# Fitting a minibinder to a penicillin-binding C-terminal domain

The surface this binder covers is mostly β-strand, with exposed aromatic side chains bordered by polar and charged residues. It belongs to a penicillin-binding C-terminal domain-containing protein from a plant metagenome.

Target sequence: MILSEPRADFLEKGIVYLPFRVENMTILPLYAEIHGKDVTALRPKIGHLHVRVDGNAWSWIHAQTDPIYFSTLPPGVHQVSLELADAAHTVIETQTITLVVP

Starting minibinder, 88 residues: GPLTKEEIRREIVKLLRRYLKNVRIVLYDDELDDKLQVDGYTRDYKLIFVIGDDEIQFQWRSRRGLRPAPLTKLKSLREVERAIKRFR

In silico complex, binder last:
Amino acid sequence: MILSEPRADFLEKGIVYLPFRVENMTILPLYAEIHGKDVTALRPKIGHLHVRVDGNAWSWIHAQTDPIYFSTLPPGVHQVSLELADAAHTVIETQTITLVVP
Amino acid sequence: GPLTKEEIRREIVKLLRRYLKNVRIVLYDDELDDKLQVDGYTRDYKLIFVIGDDEIQFQWRSRRGLRPAPLTKLKSLREVERAIKRFR
């Protein structure tokens, strides 16, 4: 999972714009508990992101390839965690970034 | 007694289907955080509801992705209904 730099001009407004790219995995809203275990056998692997802001203050599943794009964080130091998971929700990789909102 | 997270999710699905034509609904279970999620997709919008212990997290975005998804907290199903109606 490869993250681009957050847009600094958006951070000045408390807005997060965080592009990402995942290689060798397809990001789709397909899950073993809903669509059957056969989705875990698909290749390339099916996966999604778990997004967390400031621990569990905000959390959601992002199952699209568009950037992580949300508002509004108050001034201060924040953490955003992206957990890449497969269709069975097994975490493959986690990246945590620290953002400063002026 | 108070509704369970699963009962709340079922009510949100009913509200989405009641007010939004041809809405596609995707359900997620976040066992790590003990939260349930429901997404509603229309032609123009994506609505995201995350059901926690004390509140419902809501965000929405245009399908074009031109504006950031505002993060808001809703405290009742009445507030959820009001939010969904804005997207009719």

All structures and binding effects described here come from computation rather than measurement. The binder's strands and loops lie across the target's Trp58, Trp60 and Ile61. Each step mutates the incumbent, the best design so far, and is compared with it.

## Step 1: Val50→Trp, Gln59→Tyr, Lys73→Arg

The binder's Val50 and Gln59 rest against target Trp60, and its Lys73 against Trp58. What happens when all three grow?

Result: The modelled interaction gets much weaker, and the binder has no reliable placement. Crowding around Trp60 is plausible, but no single mutation can be blamed.

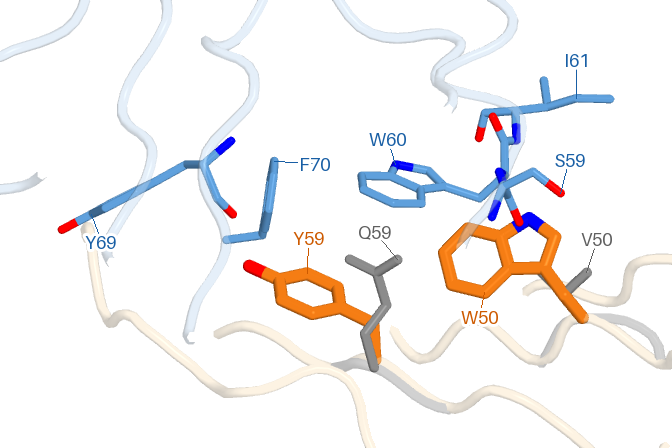
Val50→Trp and Gln59→Tyr are overlaid on the incumbent's pose near target Trp60, with old side chains gray, new ones orange and target residues blue. Dashes in these pictures mark polar contacts in a single prediction; the discussion ignores those that don't recur across predictions.

## Step 2: Gln57→Val

Binder Gln57 lies against target Trp58 and hydrogen-bonds to the backbone of Ser59. How does a small hydrophobic residue fare here?

Result: A far weaker modelled interaction follows, with no dependable pose. Valine's branched, nonpolar side chain may be a poor neighbour for the target's exposed backbone.

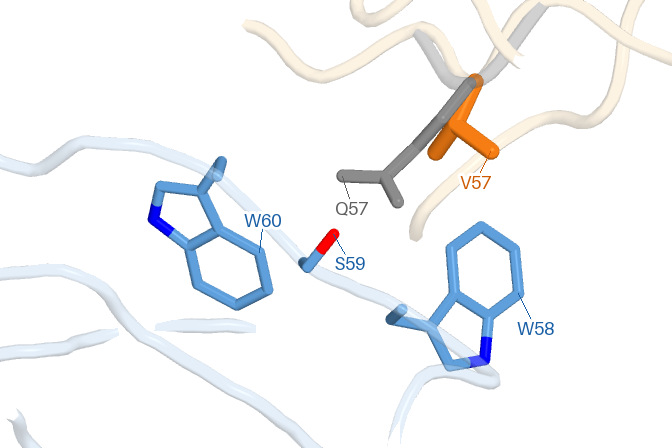
Gln57→Val is overlaid on the incumbent's pose beside target Trp58 and Ser59.

## Step 3: Gln57→Asn, Leu71→Lys, Lys73→Tyr

All three binder residues touch target Trp58. Leu71 also meets the target's Trp60 and Phe70 and pairs backbones with Ser71. What comes of changing them together?

Result: The modelled interaction weakens sharply. With no trustworthy structure, contacts cannot tell us why.

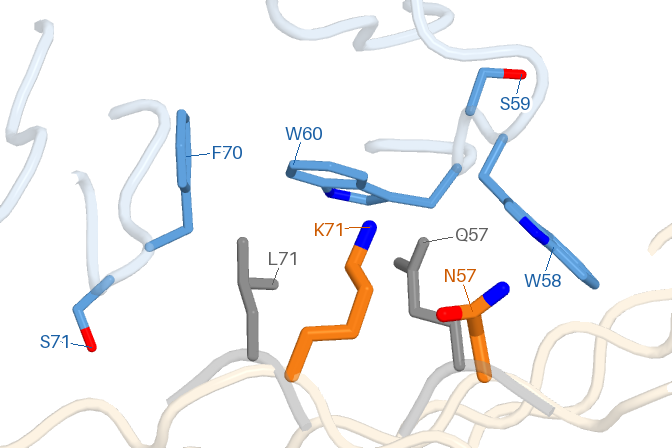
Leu71→Lys and Gln57→Asn appear with target Trp58, Trp60 and Phe70.

## Step 4: Pro68→Ala

Pro68, in a binder loop, sits against target Tyr69 and Phe70. Does its rigid ring matter?

Result: The modelled interaction is about the same, so proline stays. Alanine keeps Tyr69 and loses Phe70, while the loop gains backbone hydrogen bonds to target Tyr69 and Ser71, which may compensate.

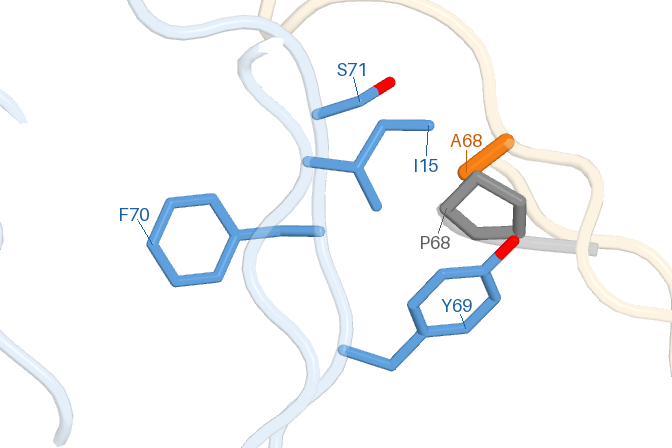
Pro68→Ala is shown beside target Tyr69, Phe70 and Ser71.

## Step 5: Gln59→Phe

Gln59, on the binder's fourth strand, leans on target Trp60. What if one aromatic ring meets another?

Result: The modelled interaction gets weaker. Phenylalanine touches Trp60, but binder Val50 no longer does, and binder Gln57 trades target Trp58 and Ser59 for the backbone of Ala57. The ring seems to displace its neighbours.

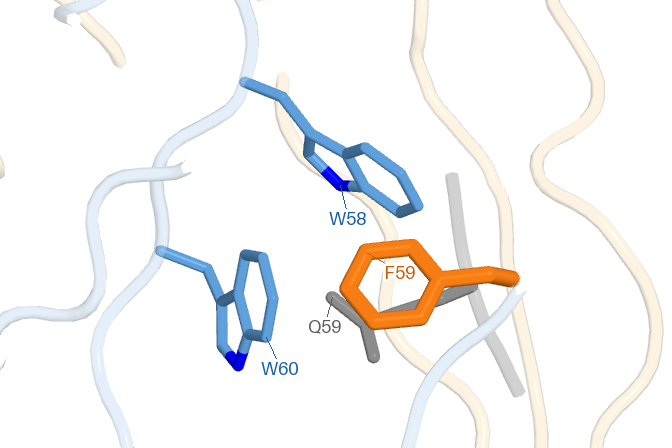
Gln59→Phe is drawn with target Trp58 and Trp60.

## Step 6: Leu32→Arg, Tyr41→Phe, Lys73→Arg

The binder's loop residue Leu32 only grazes target Arg52, Glu83 and Val91. Its Tyr41 hydrogen-bonds to target Gln64, and its Lys73 rests on Trp58. What do two arginines and one less hydroxyl do?

Result: The modelled interaction gets stronger, and this design becomes the incumbent. Arg32 forms a salt bridge with Glu83 and a hydrogen bond to target His50, despite the positive Arg52 nearby. Phe41 lies against Gln64, while Arg73 keeps Trp58 and bonds to the backbone of target Ala57. The new polar contacts probably help, though the three mutations share the credit.

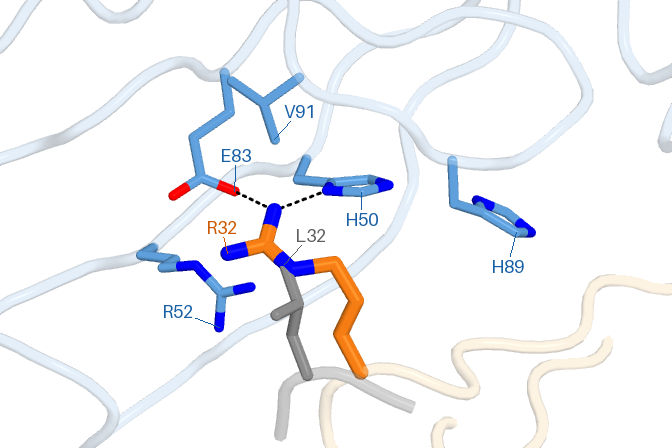
Leu32→Arg is shown among target His50, Arg52 and Glu83.

## Step 7: Val50→Ile

Val50, on the binder's third strand, touches target Trp60. What difference does one more carbon make?

Result: It weakens the modelled interaction. Isoleucine still touches Trp60, so the contacts offer no explanation, although space may be tight.

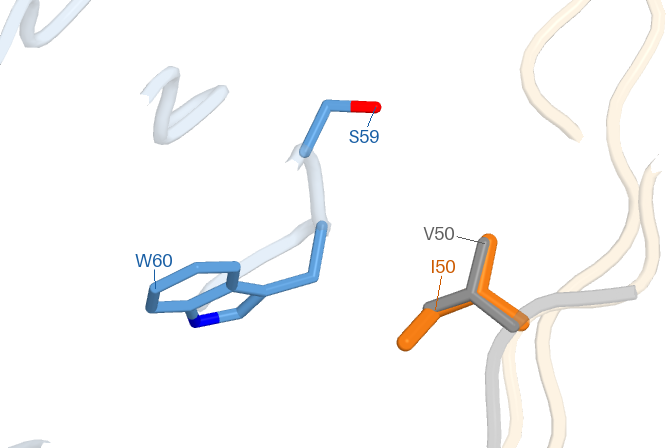
Val50→Ile appears beside target Ser59 and Trp60.

## Step 8: Gln57→Ser

Binder Gln57 still meets target Trp58 and the Ser59 backbone. How does a short polar side chain compare?

Result: The modelled interaction holds steady, and glutamine stays. Serine keeps the Trp58 contact without the hydrogen bond. That bond therefore looks dispensable here, suggesting that valine's trouble in the starting design lies in its shape or lack of polarity.

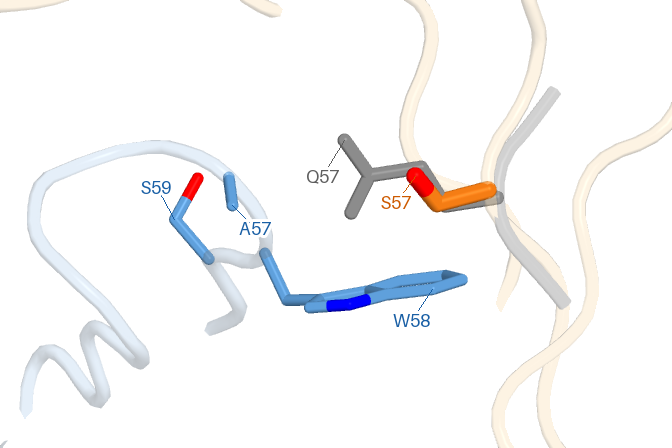
Gln57→Ser is drawn with target Ala57, Trp58 and Ser59.

## Step 9: Lys35→Glu, Asp39→Leu, Phe41→Glu

Along the binder's second strand, Lys35 hydrogen-bonds to target Ser59, Asp39 has no lasting partner, and Phe41 touches target Gln64. What follows from rearranging this strand's charges?

Result: The modelled interaction becomes much weaker, and no clear pose emerges. Lost contacts or added negative charge could be responsible, and the effects cannot be separated.

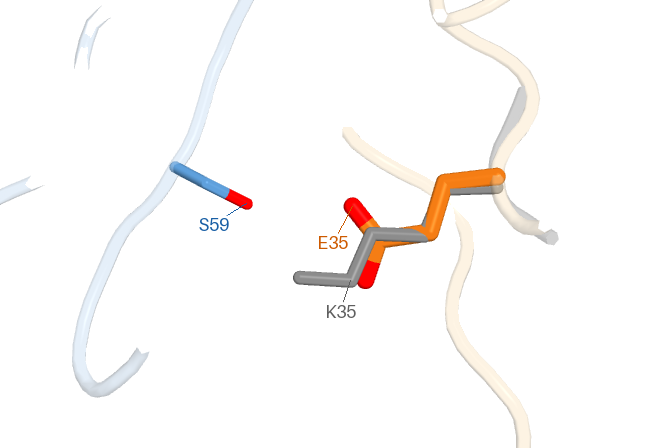
Lys35→Glu is overlaid on the incumbent's pose near target Ser59.

## Step 10: Asp29→Leu, Arg32→Glu, Ala69→Val

Binder Asp29 sits against the like-charged target Glu33 and bonds through its backbone to His89. Arg32 engages target His50 and Glu83, and Ala69 brushes target Ser71. How do a charge reversal and two larger nonpolar groups add up?

Result: Together they leave the modelled interaction far weaker. Leu29 keeps both partners and Val69 pairs backbones with Ser71, but Glu32 loses His50 and faces Glu83 with the same charge. That reversal is the likeliest cause, though it is not tested alone.

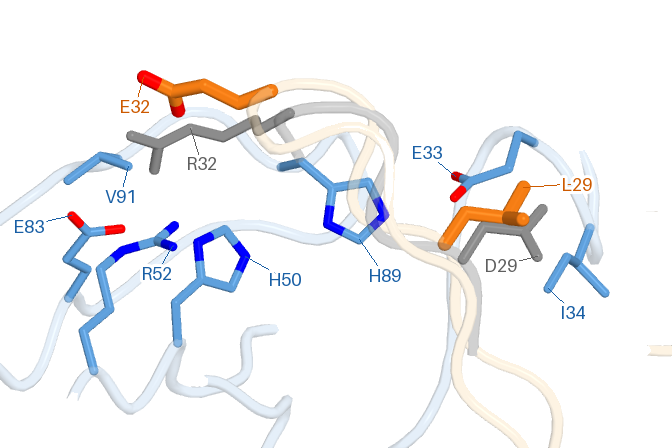
Asp29→Leu and Arg32→Glu appear with target Glu33, His50, Glu83 and His89.

## Step 11: Gln59→Thr

Binder Gln59 reaches target Trp60. What about threonine, a shorter residue common in strands?

Result: The modelled interaction weakens. Threonine makes no consistent contact with the target, probably because it cannot reach.

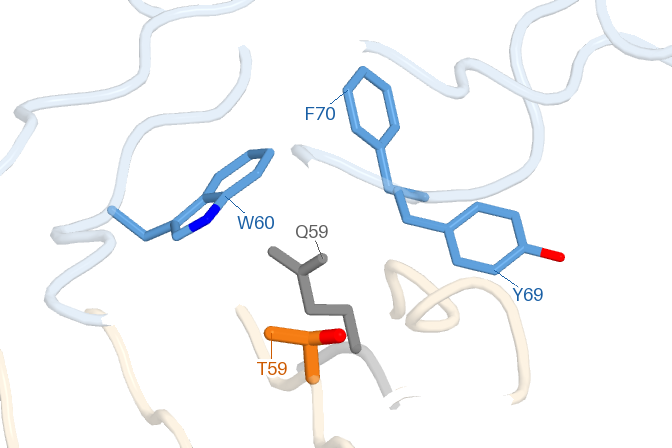
Gln59→Thr is shown with target Trp60, Tyr69 and Phe70.

## Step 12: Tyr28→Met

Tyr28, on the binder's first strand, touches target Pro29, Tyr31, Ile61 and Ala63 and hydrogen-bonds to Gln64. What happens when a flexible chain replaces the ring?

Result: There is little change in the modelled interaction, and the incumbent stands. Methionine retains only Tyr31 and Ile61, which suggests that these are the partners that matter.

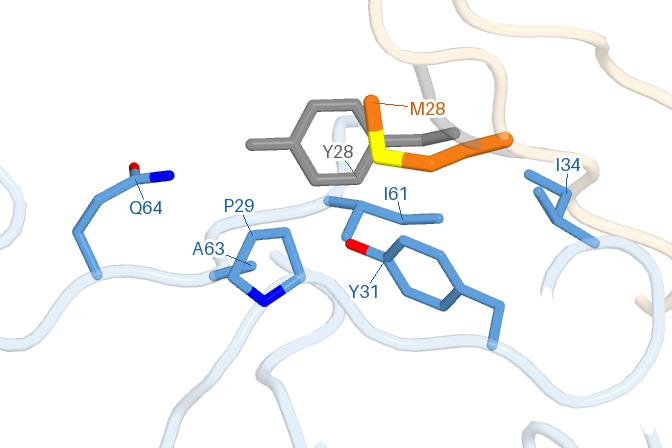
Tyr28→Met is drawn among target Pro29, Tyr31, Ile61 and Gln64.

## Step 13: Gln59→Arg

Binder Gln59 offers target Trp60 a neutral side chain of middling length. How does a long, charged one fare?

Result: The modelled interaction gets much weaker. Arginine touches Trp60 and bonds to the backbone of target Tyr69, and binder Lys46 gains a salt bridge with target Asp66. Yet the binder's Gln37 loses its packing against Ile61, Gln57 its bond to Ser59, and Leu71 its contact with Phe70. Accommodating arginine appears to disturb the central fit.

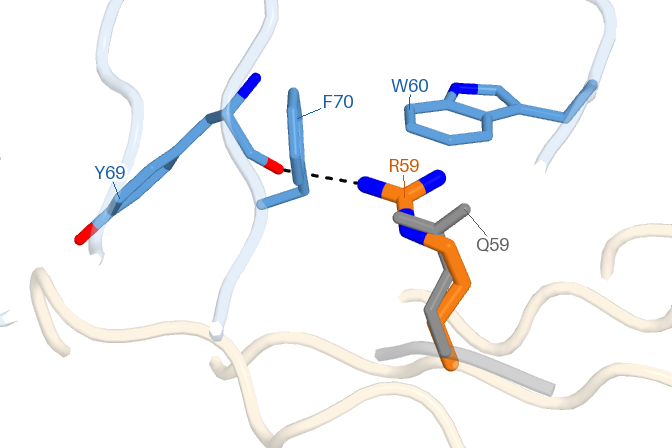
Gln59→Arg appears beside target Trp60, Tyr69 and Phe70.

## Step 14: Leu71→Lys

Binder Leu71 nestles against target Trp58, Trp60 and Phe70, with a backbone bond to Ser71. What does lysine do here on its own?

Result: The modelled interaction is essentially unchanged, and leucine stays. Lysine keeps Trp58 and the backbone bond, although binder Gln57 and Arg73 lose contacts and Lys35 gains one. Its hydrocarbon stem may partly stand in for leucine.

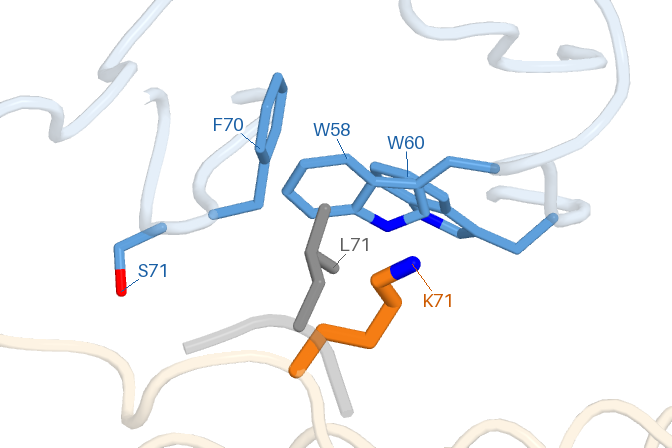
Leu71→Lys is shown with target Trp58, Trp60, Phe70 and Ser71.

## Step 15: Gln37→Tyr, Val50→Tyr, Pro70→Asp

Binder Gln37 touches target Trp60 and Ile61 and bonds to the latter's backbone. Val50 also meets Trp60, while Pro70 skims target Ser71 and Thr72. What do two rings and an acid bring?

Result: The modelled interaction turns far weaker, leaving the pose uncertain. Excess bulk near Trp60 would fit the other Val50 variants, but this remains an inference.

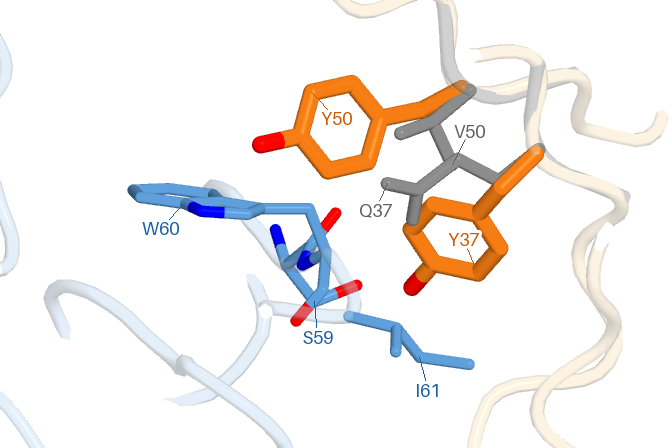
Gln37→Tyr and Val50→Tyr are overlaid on the incumbent's pose near target Trp60 and Ile61.

## Step 16: Tyr28→His

Binder Tyr28 spans the target patch around Tyr31 and Ile61, reaching to Gln64. How does a smaller, polar ring compare?

Result: The modelled interaction strengthens, and His28 joins the incumbent. Like methionine, histidine lies against Tyr31 and Ile61, but it also hydrogen-bonds to Tyr31. That added bond plausibly makes the difference.

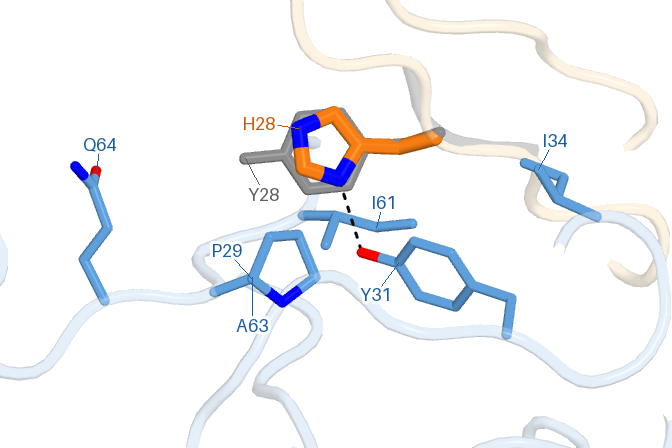
Tyr28→His is drawn among target Tyr31, Ile61 and Gln64.

## Step 17: Lys14→Arg

Lys14, in the binder's first helix, has no regular contact with the target. Does the kind of positive side chain matter?

Result: The modelled interaction stays level, and lysine is kept. Arginine finds no partner either, which likely explains the indifference.

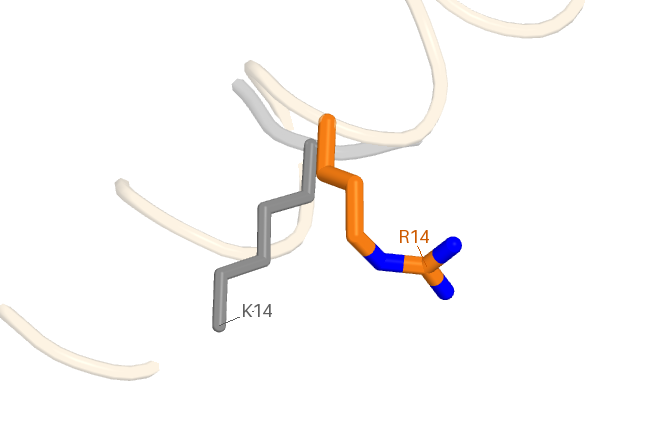
Lys14→Arg is shown with no target residue close enough to draw.

## Step 18: Pro2→Lys, Asp29→Tyr, Asp34→Asn

Binder Pro2 and Asp34 lack stable target contacts, while Asp29 now touches target Ile34 and bonds through its backbone to His89. What does replacing all three do?

Result: No clear shift appears in the modelled interaction, so none is kept. Tyr29 preserves both contacts and adds target Glu33, while Lys2 and Asn34 remain unengaged. A bond made through the backbone may leave the side chain free to vary.

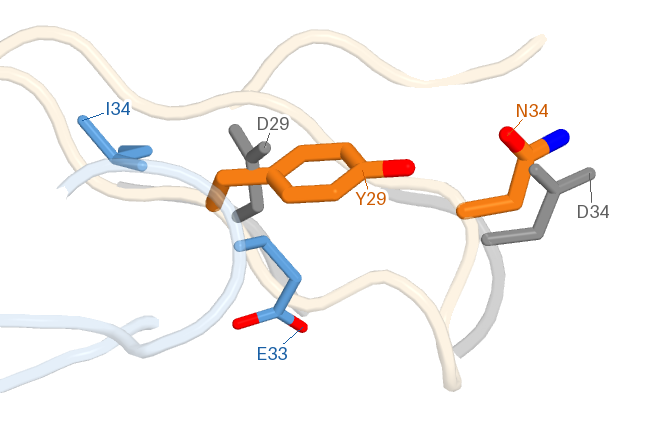
Asp29→Tyr and Asp34→Asn appear with target Glu33 and Ile34.

## Step 19: Leu27→Phe, Glu31→Leu, Pro70→Arg

Binder Leu27 lightly touches target Tyr31 and Ile34, Glu31 lies against the like-charged target Glu33, and Pro70 grazes target Ser71 and Thr72. What is the effect of changing this trio?

Result: The modelled interaction is much the same, and the incumbent stays. Leu31 removes the charge clash, touching Glu33 and bonding to it through the backbone, while Phe27 and Arg70 make only glancing contact. Binder Leu66 loses its packing against target Tyr17 and Tyr69, so gains and losses may cancel.

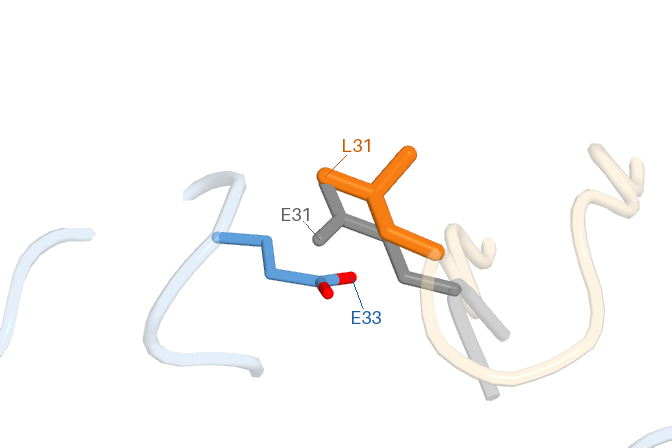
Glu31→Leu is shown beside target Glu33.

## The final design and what the target wants

The best design is the one from step 16, carrying Tyr28→His, Leu32→Arg, Tyr41→Phe and Lys73→Arg. Its modelled interaction is far stronger than the starting design's, and its interface is predicted with confidence.

Final sequence: GPLTKEEIRREIVKLLRRYLKNVRIVLHDDERDDKLQVDGFTRDYKLIFVIGDDEIQFQWRSRRGLRPAPLTRLKSLREVERAIKRFR

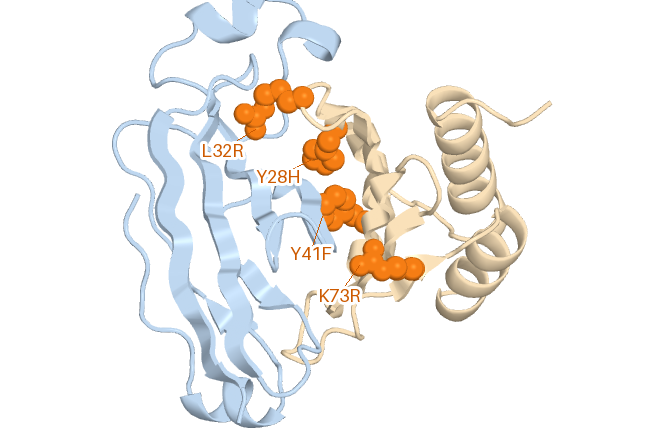
The whole final complex shows the target in pale blue and the binder in pale orange, with side chains that differ from the start as orange spheres.

At the centre, the predictions favor a close fit around target Trp60, with a small valine at binder position 50 and a neutral glutamine at 59. Binder Gln37 and Lys35 bond to the same target strand, though neither is tested alone. Target Trp58 is covered by binder Gln57, Leu71 and Arg73, with serine tolerated at 57 and lysine at 71.

Around that centre, the predictions favor well-matched polar partners: histidine at binder position 28 for target Tyr31 and, as part of a set with Phe41 and Arg73, arginine at 32 for target Glu83. Next door, binder Asp33 pairs with target Arg52.

They argue against extra bulk at binder position 50, against larger or shorter residues at 59 and against valine at 57. On the less direct evidence of combined mutations, they also discourage acidic residues at 32, 35 and 41.